The target is a chemotaxis phosphatase CheX-like domain-containing protein from Bacillaceae.

Target sequence: MTTTTTANQQSKVITHLLNGTNTTMKSIIPVAQNVSKPQLLTEPPIVEYGVLIGITGDIKGKIMLSGDPAVFSGIGGVMFGMAVEGEMLVSFSGELGNMLAGGIATIIVNEGLTTDITAPTVLQGSTKISGYKKAIQLTAGFENLGELDVMFLLDS

Starting nanobody, numbered sequentially along its chain: QWQLVESGGGLVQAGGSLRLSCTASGFTVSTAYMGWYRQTAGNEREWVAFIFISGTIDYADSVKGRFTISRDNAKNTVYLQMNSLKPEDTAVYYCAAYDIRNGRKNEYWGQGTPVTVSS

Backbone model:
């Protein structure tokens, strides 16, 4: 009973994360986009630039939004009509990650689960991520801008 | 329905200060991404200062250390405090607000407030 319930709950949680991500990205990023099917990562991700947000509660782990800084810059330019470079790029990247995590968290709470998110941390430079049990990745392609990866680094 | 009204512009001598105000109606300033932009004759509008919903603030390099953006939620107003003004700061200053929540960019602008900095 407990083992079956836990496995069923974990499957529902992963489904909510995936659907929540797709819905939220389409809601917050005003660019035509296509999102890949999820894939299980078998090796630790190495991130050159990204935004890391912690998740606690019924879901434990991290959300990572990563990609070429130029893709983040392009998205910000479309959203705010200005050059997004330097310190502004880092600020925008963190805000974008925060919007994504917040939208996902809202969807999870609406499904009757509890969750909380941390402030975003922007990663710059080659960073290897470890300390999780399962990693699931989506890739979003943005018309004329490039791709971003969304990774769920789950503790269970 | 979203409206923005700038005020506080005028003539000031170099080295002086002005405080611009942007009063919003139709929304609460803490729920929008907002910024100040300026435009000189014959040029494109350039951003000056920006405040994210989170409260994170960024400035254009040309104004860092001289200008300060802030929000007053009780008055539903965003300010630009401009100190150590230079003739190069002469422009029409615009307040902007961005609502990006529907996968579409919706931007709202005030009519502008002119600032002249004399030498």
């Amino acid at each position: 009973m407990t083992t079956t319930t836990t496995a069923n709950q974990q499957s529902k949680v992963i489904t909510h994360l995936l659907n929540g991500t797709n819905t939220t990205m389409k809601s917050i990023i005003p660019v035509a986009q296509n999102v890949s099917k999820p894939q299980l990562l078998t090796e630790p991700p190495i991130v050159e630039y990204g935004v890391l947000i912690g998740i606690t509660g019924d879901i434990k782990g991290k959300i990572m939004l990563s990609g070429d800084p130029a893709v983040f810059s392009g998205i910000g330019g479309v959203m705010f009509g200005m050059a997004v470079e330097g310190e502004m790029l880092v600020s925008f990247s963190g805000e974008l990650g925060n919007m994504l995590a917040g939208g996902i968290a809202t969807i999870i709470v609406n499904e009757g689960l509890t969750t909380d998110i941390t402030a975003p941390t922007v990663l710059q430079g080659s960073t290897k991520i470890s300390g999780y049990k399962k990693a699931i990745q989506l890739t979003a392609g943005f018309e004329n801008l490039g791709e971003l990866d969304v990774m769920f680094l789950l503790d269970s | 329905q979203w409206q923005l009204v700038e005020s506080g512009g005028g003539l000031v001598q170099a080295g002086g200060s002005l405080r611009l105000s942007c009063t919003a109606s139709g929304f609460t300033v803490s729920t929008a991404y907002m910024g100040w932009y300026r435009q000189t004759a014959g040029n494109e509008r350039e951003w000056v200062a920006f405040i994210f919903i989170s409260g994170t603030i960024d400035y254009a390099d040309s104004v860092k250390g001289r200008f300060t953006i802030s929000r007053d939620n009780a008055k539903n107003t965003v300010y630009l405090q401009m100190n150590s003004l230079k003739p190069e700061d002469t422009a029409v200053y615009y307040c902007a607000a961005y609502d990006i929540r529907n996968g579409r960019k919706n931007e709202y602008w005030g009519q502008g407030t002119p600032v002249t900095v004399s030498s």

All structures and binding effects here are computed predictions, not measurements.

Trial 1 makes the CDR3 change Gly103Lys, which is predicted to diminish binding sharply against the starting baseline. The glycine forms a backbone-to-backbone hydrogen bond with target Ser27. The variant cannot be placed reliably, so crowding by the new side chain is only a possible explanation.

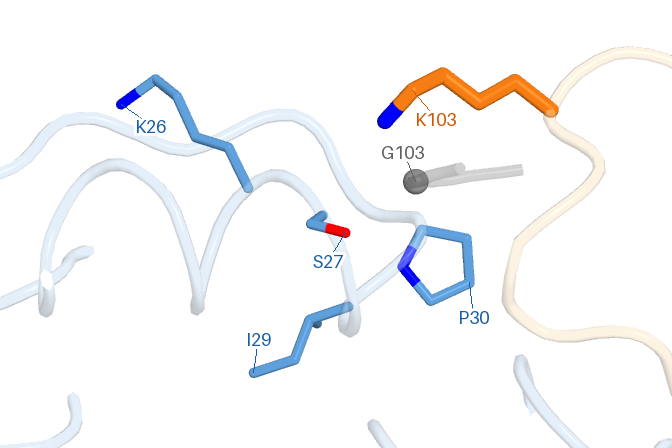
Gly103Lys laid onto the baseline pose near target Lys26, Ser27, Ile29 and Pro30, with the old residue gray, the new one orange and the target blue. Here and below, any dashes link polar atoms that lie close in one sampled model; some don't hold up in repeat predictions, and the text doesn't count them.

In trial 2, Tyr33Leu in CDR1 is predicted to diminish binding. Tyrosine rests against target Phe80, Glu95 and Met99 and hydrogen-bonds to Glu95, while leucine keeps only Phe80. The binder also shifts and its Ser54 loses a bond to Glu95, so the cost may extend beyond the changed residue.

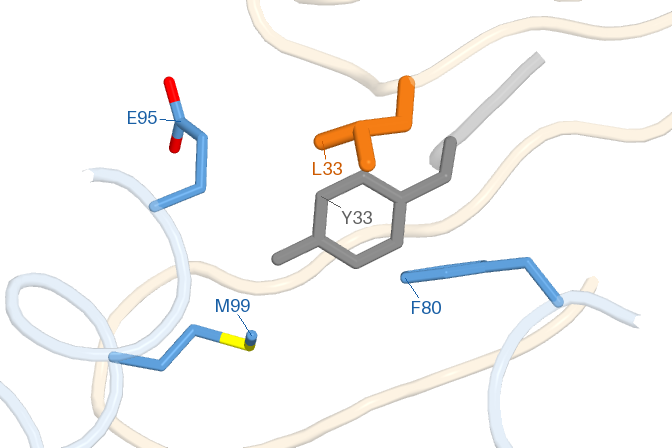
Tyr33Leu beside target Phe80, Glu95 and Met99.

Trial 3 combines Ile53Tyr in CDR2 with Asn102Tyr in CDR3, and the pair is predicted to diminish binding. Tyr53 only grazes target Glu95 and Asn98, and position 102 trades a backbone bond with target Ser27 for a faint contact with target Thr106. The pose moves, and neither change can be blamed alone.

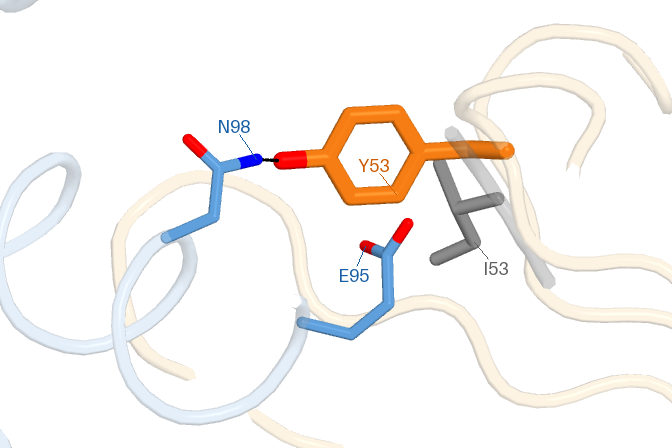
Ile53Tyr with target Glu95 and Asn98.

Ser54Ile, the CDR2 change in trial 4, is predicted to diminish binding. The serine hydroxyl bonds to target Glu95, which isoleucine's hydrocarbon side chain cannot do. Binder Asp58 also loses its bond to target Ser91, suggesting that this polar patch suits a small donor at position 54.

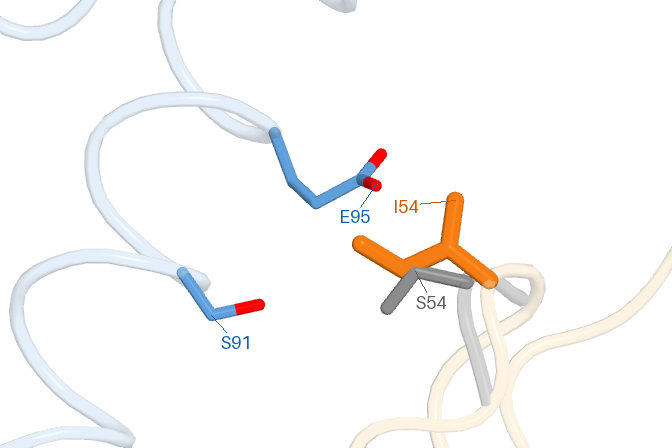
Ser54Ile near target Ser91 and Glu95, with the old binder laid onto the new pose.

Trial 5 makes the CDR3 change Lys105Trp, which is predicted to boost binding. Lysine lies against target Met79 and bonds to the Val78 backbone. Tryptophan spreads across target Pro30, Met79, Phe80 and Met99 and bonds to the Met79 backbone, while its own backbone pairs with that of target Ser27. The broad indole probably suits this nonpolar patch better than a charged chain. Binder Ile100 moves from target Met79 and Met99 to Ile28, and binder Gly103 loses its backbone pairing with Ser27. This variant becomes the baseline.

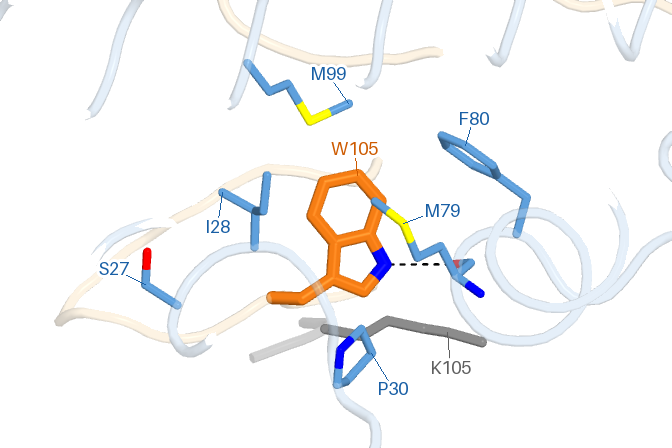
Lys105Trp among target Ser27, Ile28, Pro30, Met79, Phe80 and Met99, with the old binder laid onto the new pose.

In trial 6, Tyr98Ser in CDR3 is predicted to diminish binding greatly. Tyrosine presses against target Phe80 and bonds to its backbone, whereas serine seems too short to do either. Binder Trp105 also loses its Ser27 bond and Met99 contact on the target.

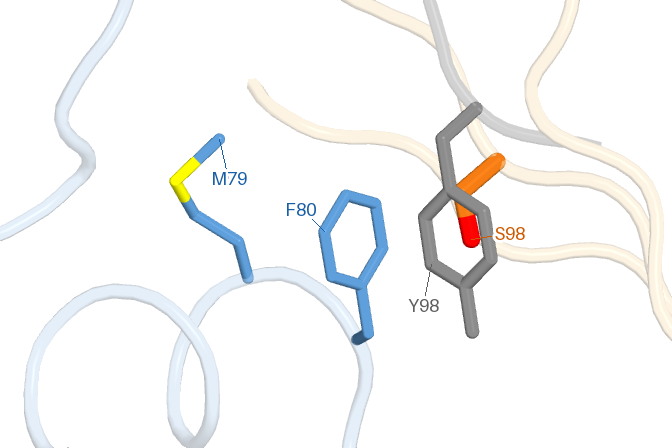
Tyr98Ser beside target Met79 and Phe80.

Trial 7 pairs Thr56Glu in CDR2 with Gly103Ile, a combination predicted to diminish binding severely. The original residues only brush target Ser91 and Ser27, respectively, and the variant has no dependable pose to interpret. The echo of trial 1 suggests a preference for glycine at 103, though the new glutamate may contribute.

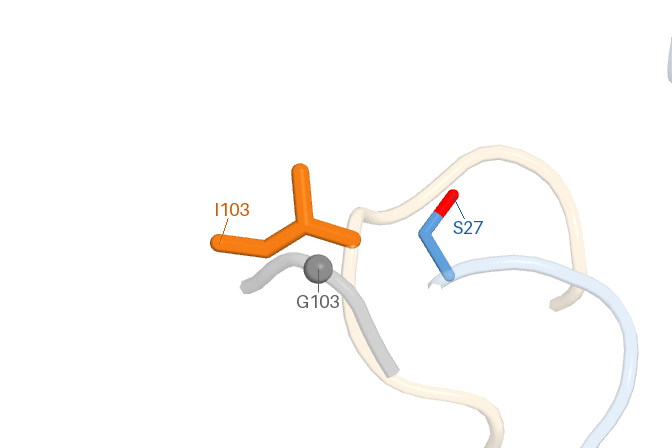
Gly103Ile laid onto the baseline pose near target Ser27.

Together, Tyr33Phe and the CDR3 change Glu107Leu are predicted to diminish binding in trial 8. Phenylalanine retains the packing against target Phe80, Glu95 and Met99, and neither residue at 107 contacts the target consistently. Binder Tyr98 and Trp105 lose their bonds to the target backbone at Phe80 and Ser27, for reasons the local contacts do not reveal.

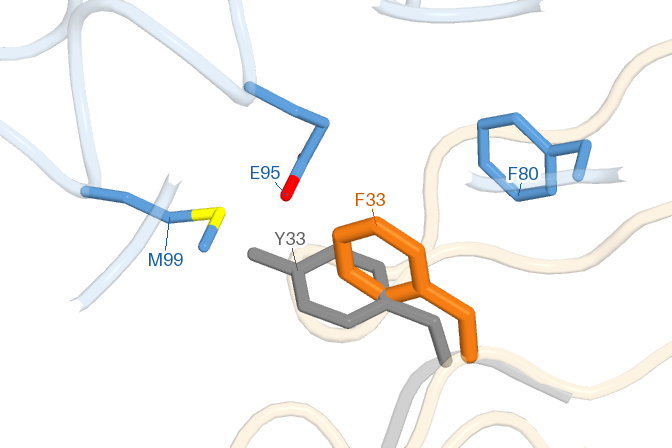
Tyr33Phe with target Phe80, Glu95 and Met99.

Trial 9 introduces Ser54Tyr and Thr56Asn, which are predicted to diminish binding. Position 54 exchanges its hydrogen bond to target Glu95 for packing against Glu95 and Asn98, while position 56 stays peripheral. Losing the serine's bond is a plausible cause, as in trial 4, but the two changes are not separated.

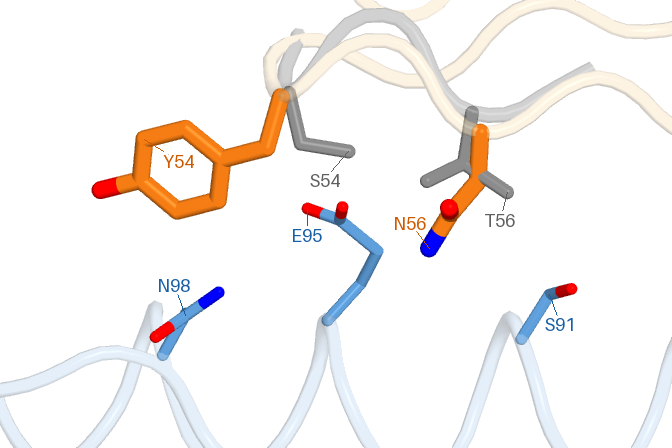
Ser54Tyr and Thr56Asn near target Ser91, Glu95 and Asn98.

Trial 10 combines Asp58Asn in CDR2 with Ile100Leu in CDR3, and the pair is predicted to boost binding. Aspartate holds a negative charge close to target Glu87. Neutral asparagine removes that likely repulsion, keeps the contacts with target Met88 and Ser91, and in this model bonds to the Glu87 backbone. Leu100 touches target Ser27 as well as Ile28, and binder Trp47 gains a bond to the backbone of target Ala83. This trial cannot divide the credit, and both changes enter the baseline.

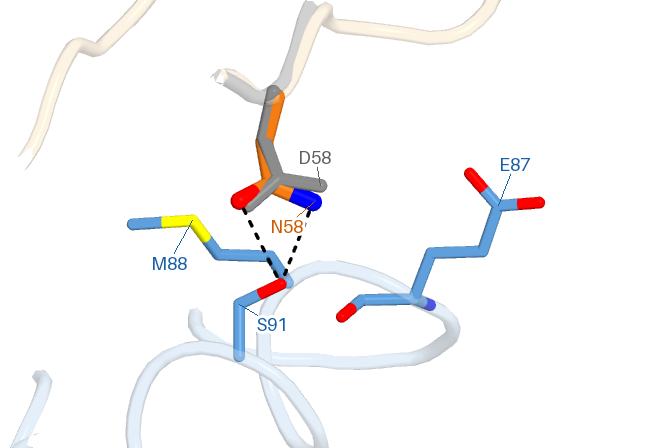
Asp58Asn beside target Glu87, Met88 and Ser91.

In trial 11, Tyr33Ala is predicted to boost binding. Alanine keeps the contact with target Phe80 but gives up Glu95 and Met99, while the backbone of binder Ser54 gains a bond to Glu95. A very small side chain may let CDR2 settle against that glutamate in a way leucine does not, although trial 2 uses a different baseline. Ala33 is carried forward.

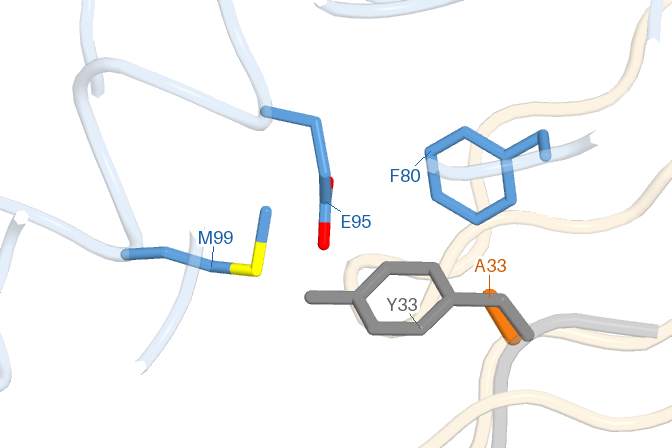
Tyr33Ala with target Phe80, Glu95 and Met99.

Trp105Gln, in trial 12, is predicted to diminish binding sharply. Of tryptophan's broad packing and hydrogen bonds, glutamine retains only the contact with target Pro30. Binder Leu100 picks up target Met79, Phe80 and Met99, but apparently cannot replace the indole.

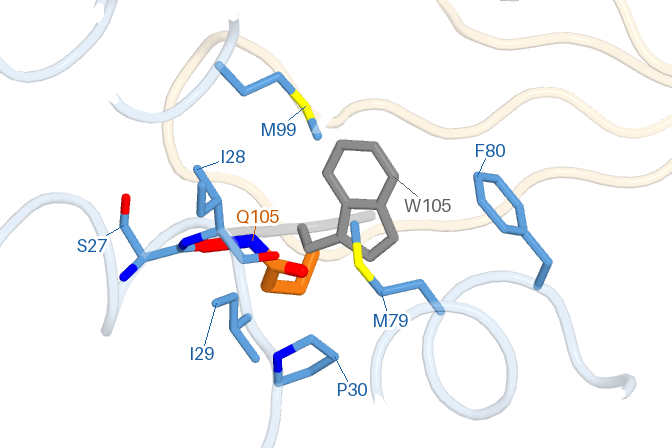
Trp105Gln among target Ser27, Ile28, Pro30, Met79, Phe80 and Met99.

Trial 13 joins Gly103Arg with Trp105Tyr and is predicted to diminish binding greatly. Arginine reaches the target's own Gly102, Gly103 and Thr106, replacing the glycine's bond to target Ser27. Tyrosine preserves the hydrogen bonds at position 105 but loses target Phe80 and Met99, and the pose shifts. The smaller ring, the added bulk at 103, or both could be responsible.

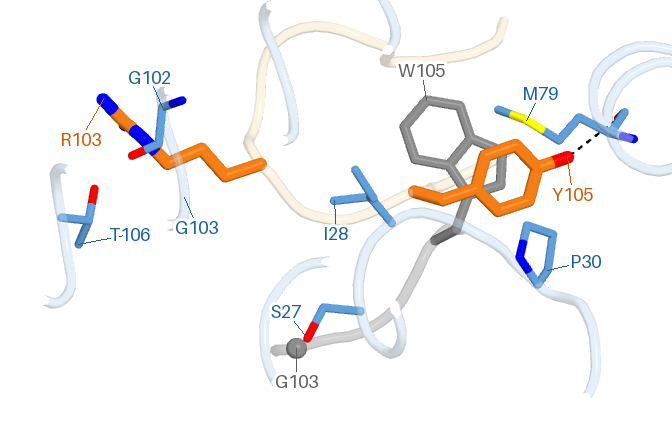
Trp105Tyr and Gly103Arg with target Ser27, Ile28, Pro30, Met79, Gly102, Gly103 and Thr106.

In trial 14, Phe52Tyr in CDR2 is predicted to diminish binding severely. The ring still meets target Phe80, Phe92 and Glu95, but leaves Met88 and Ser91 for Met82. Binder Tyr37, Trp47 and Ser54 also lose interactions. The added hydroxyl probably fits poorly in this closely packed, largely nonpolar site.

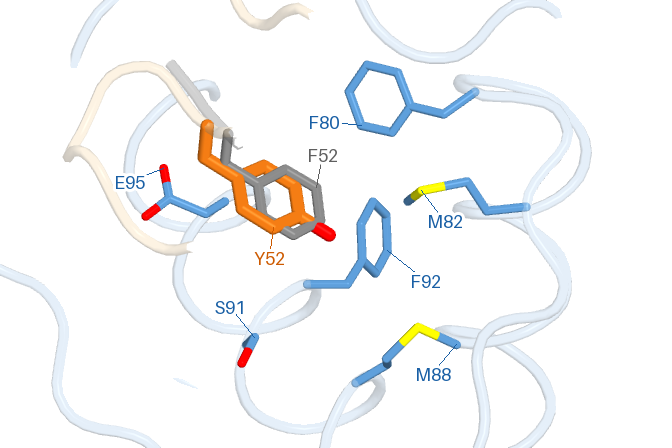
Phe52Tyr among target Phe80, Met82, Phe92 and Glu95.

Trial 15 makes the change Asn58Asp, which is predicted to diminish binding sharply. The contacts with target Met88 and Ser91 persist, but negative charge returns beside target Glu87 and binder Trp47 loses its bond to target Ala83. Because binder Leu100 stays in place, this isolates position 58 and supports charge repulsion as the explanation.

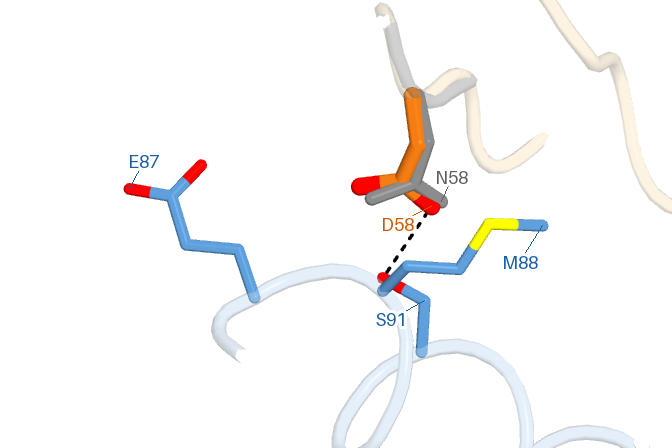
Asn58Asp beside target Glu87, Met88 and Ser91.

With Trp105Leu, trial 16 is predicted to diminish binding greatly. Leucine reaches target Phe80 and Met99 but loses Ile28, Pro30, Met79 and the hydrogen bonds. Nonpolar character alone therefore seems insufficient without tryptophan's span and ring NH.

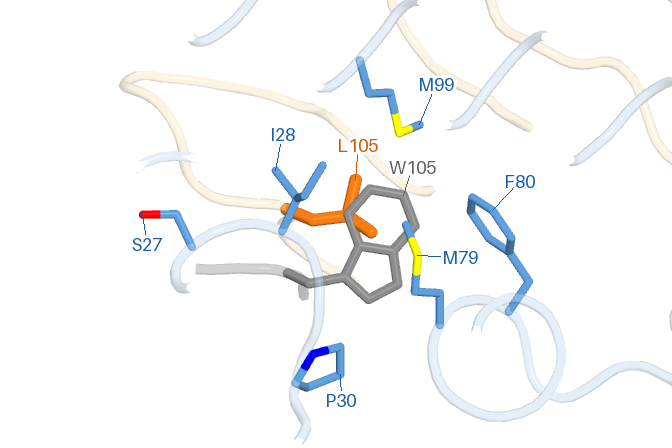
Trp105Leu among target Ser27, Ile28, Pro30, Met79, Phe80 and Met99.

The best design overall is the baseline from trial 11. Its changes, Tyr33Ala, Asp58Asn, Ile100Leu and Lys105Trp, are together predicted to boost binding greatly over the start, and its interface is modelled with confidence.

Final sequence: QWQLVESGGGLVQAGGSLRLSCTASGFTVSTAAMGWYRQTAGNEREWVAFIFISGTINYADSVKGRFTISRDNAKNTVYLQMNSLKPEDTAVYYCAAYDLRNGRWNEYWGQGTPVTVSS

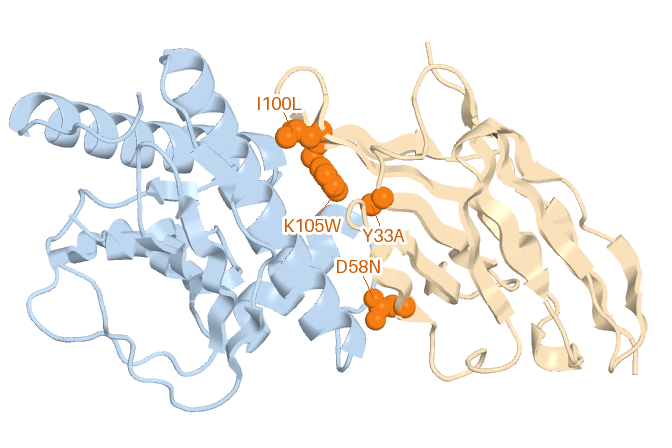
The whole final complex, with the target pale blue, the binder pale orange and side chains that differ from the start as orange spheres.

The predictions favor a binder that covers the target's methionine-rich surface around Phe80 with well-fitted aromatic rings. Binder Trp105 spans the patch from target Pro30 to Met99, binder Tyr98 combines packing with a bond to the Phe80 backbone, and binder Phe52 sits against target Met88 and Phe92. In the modelled framework, Tyr37 and Trp47 flank target Met82 and Lys64 forms a salt bridge with target Glu87, though no trial varies them.

Around that core, the favored binder residues are small or neutral: serine at 54 to bond with target Glu95, asparagine at 58 beside target Glu87, alanine at 33, and glycine at 103 next to target Ser27. Leucine fits at 100, although its separate contribution is unknown. The predictions argue against negative charge at 58, an added hydroxyl at 52, bulk at 54 or 103, and smaller substitutes for the rings at 98 and 105.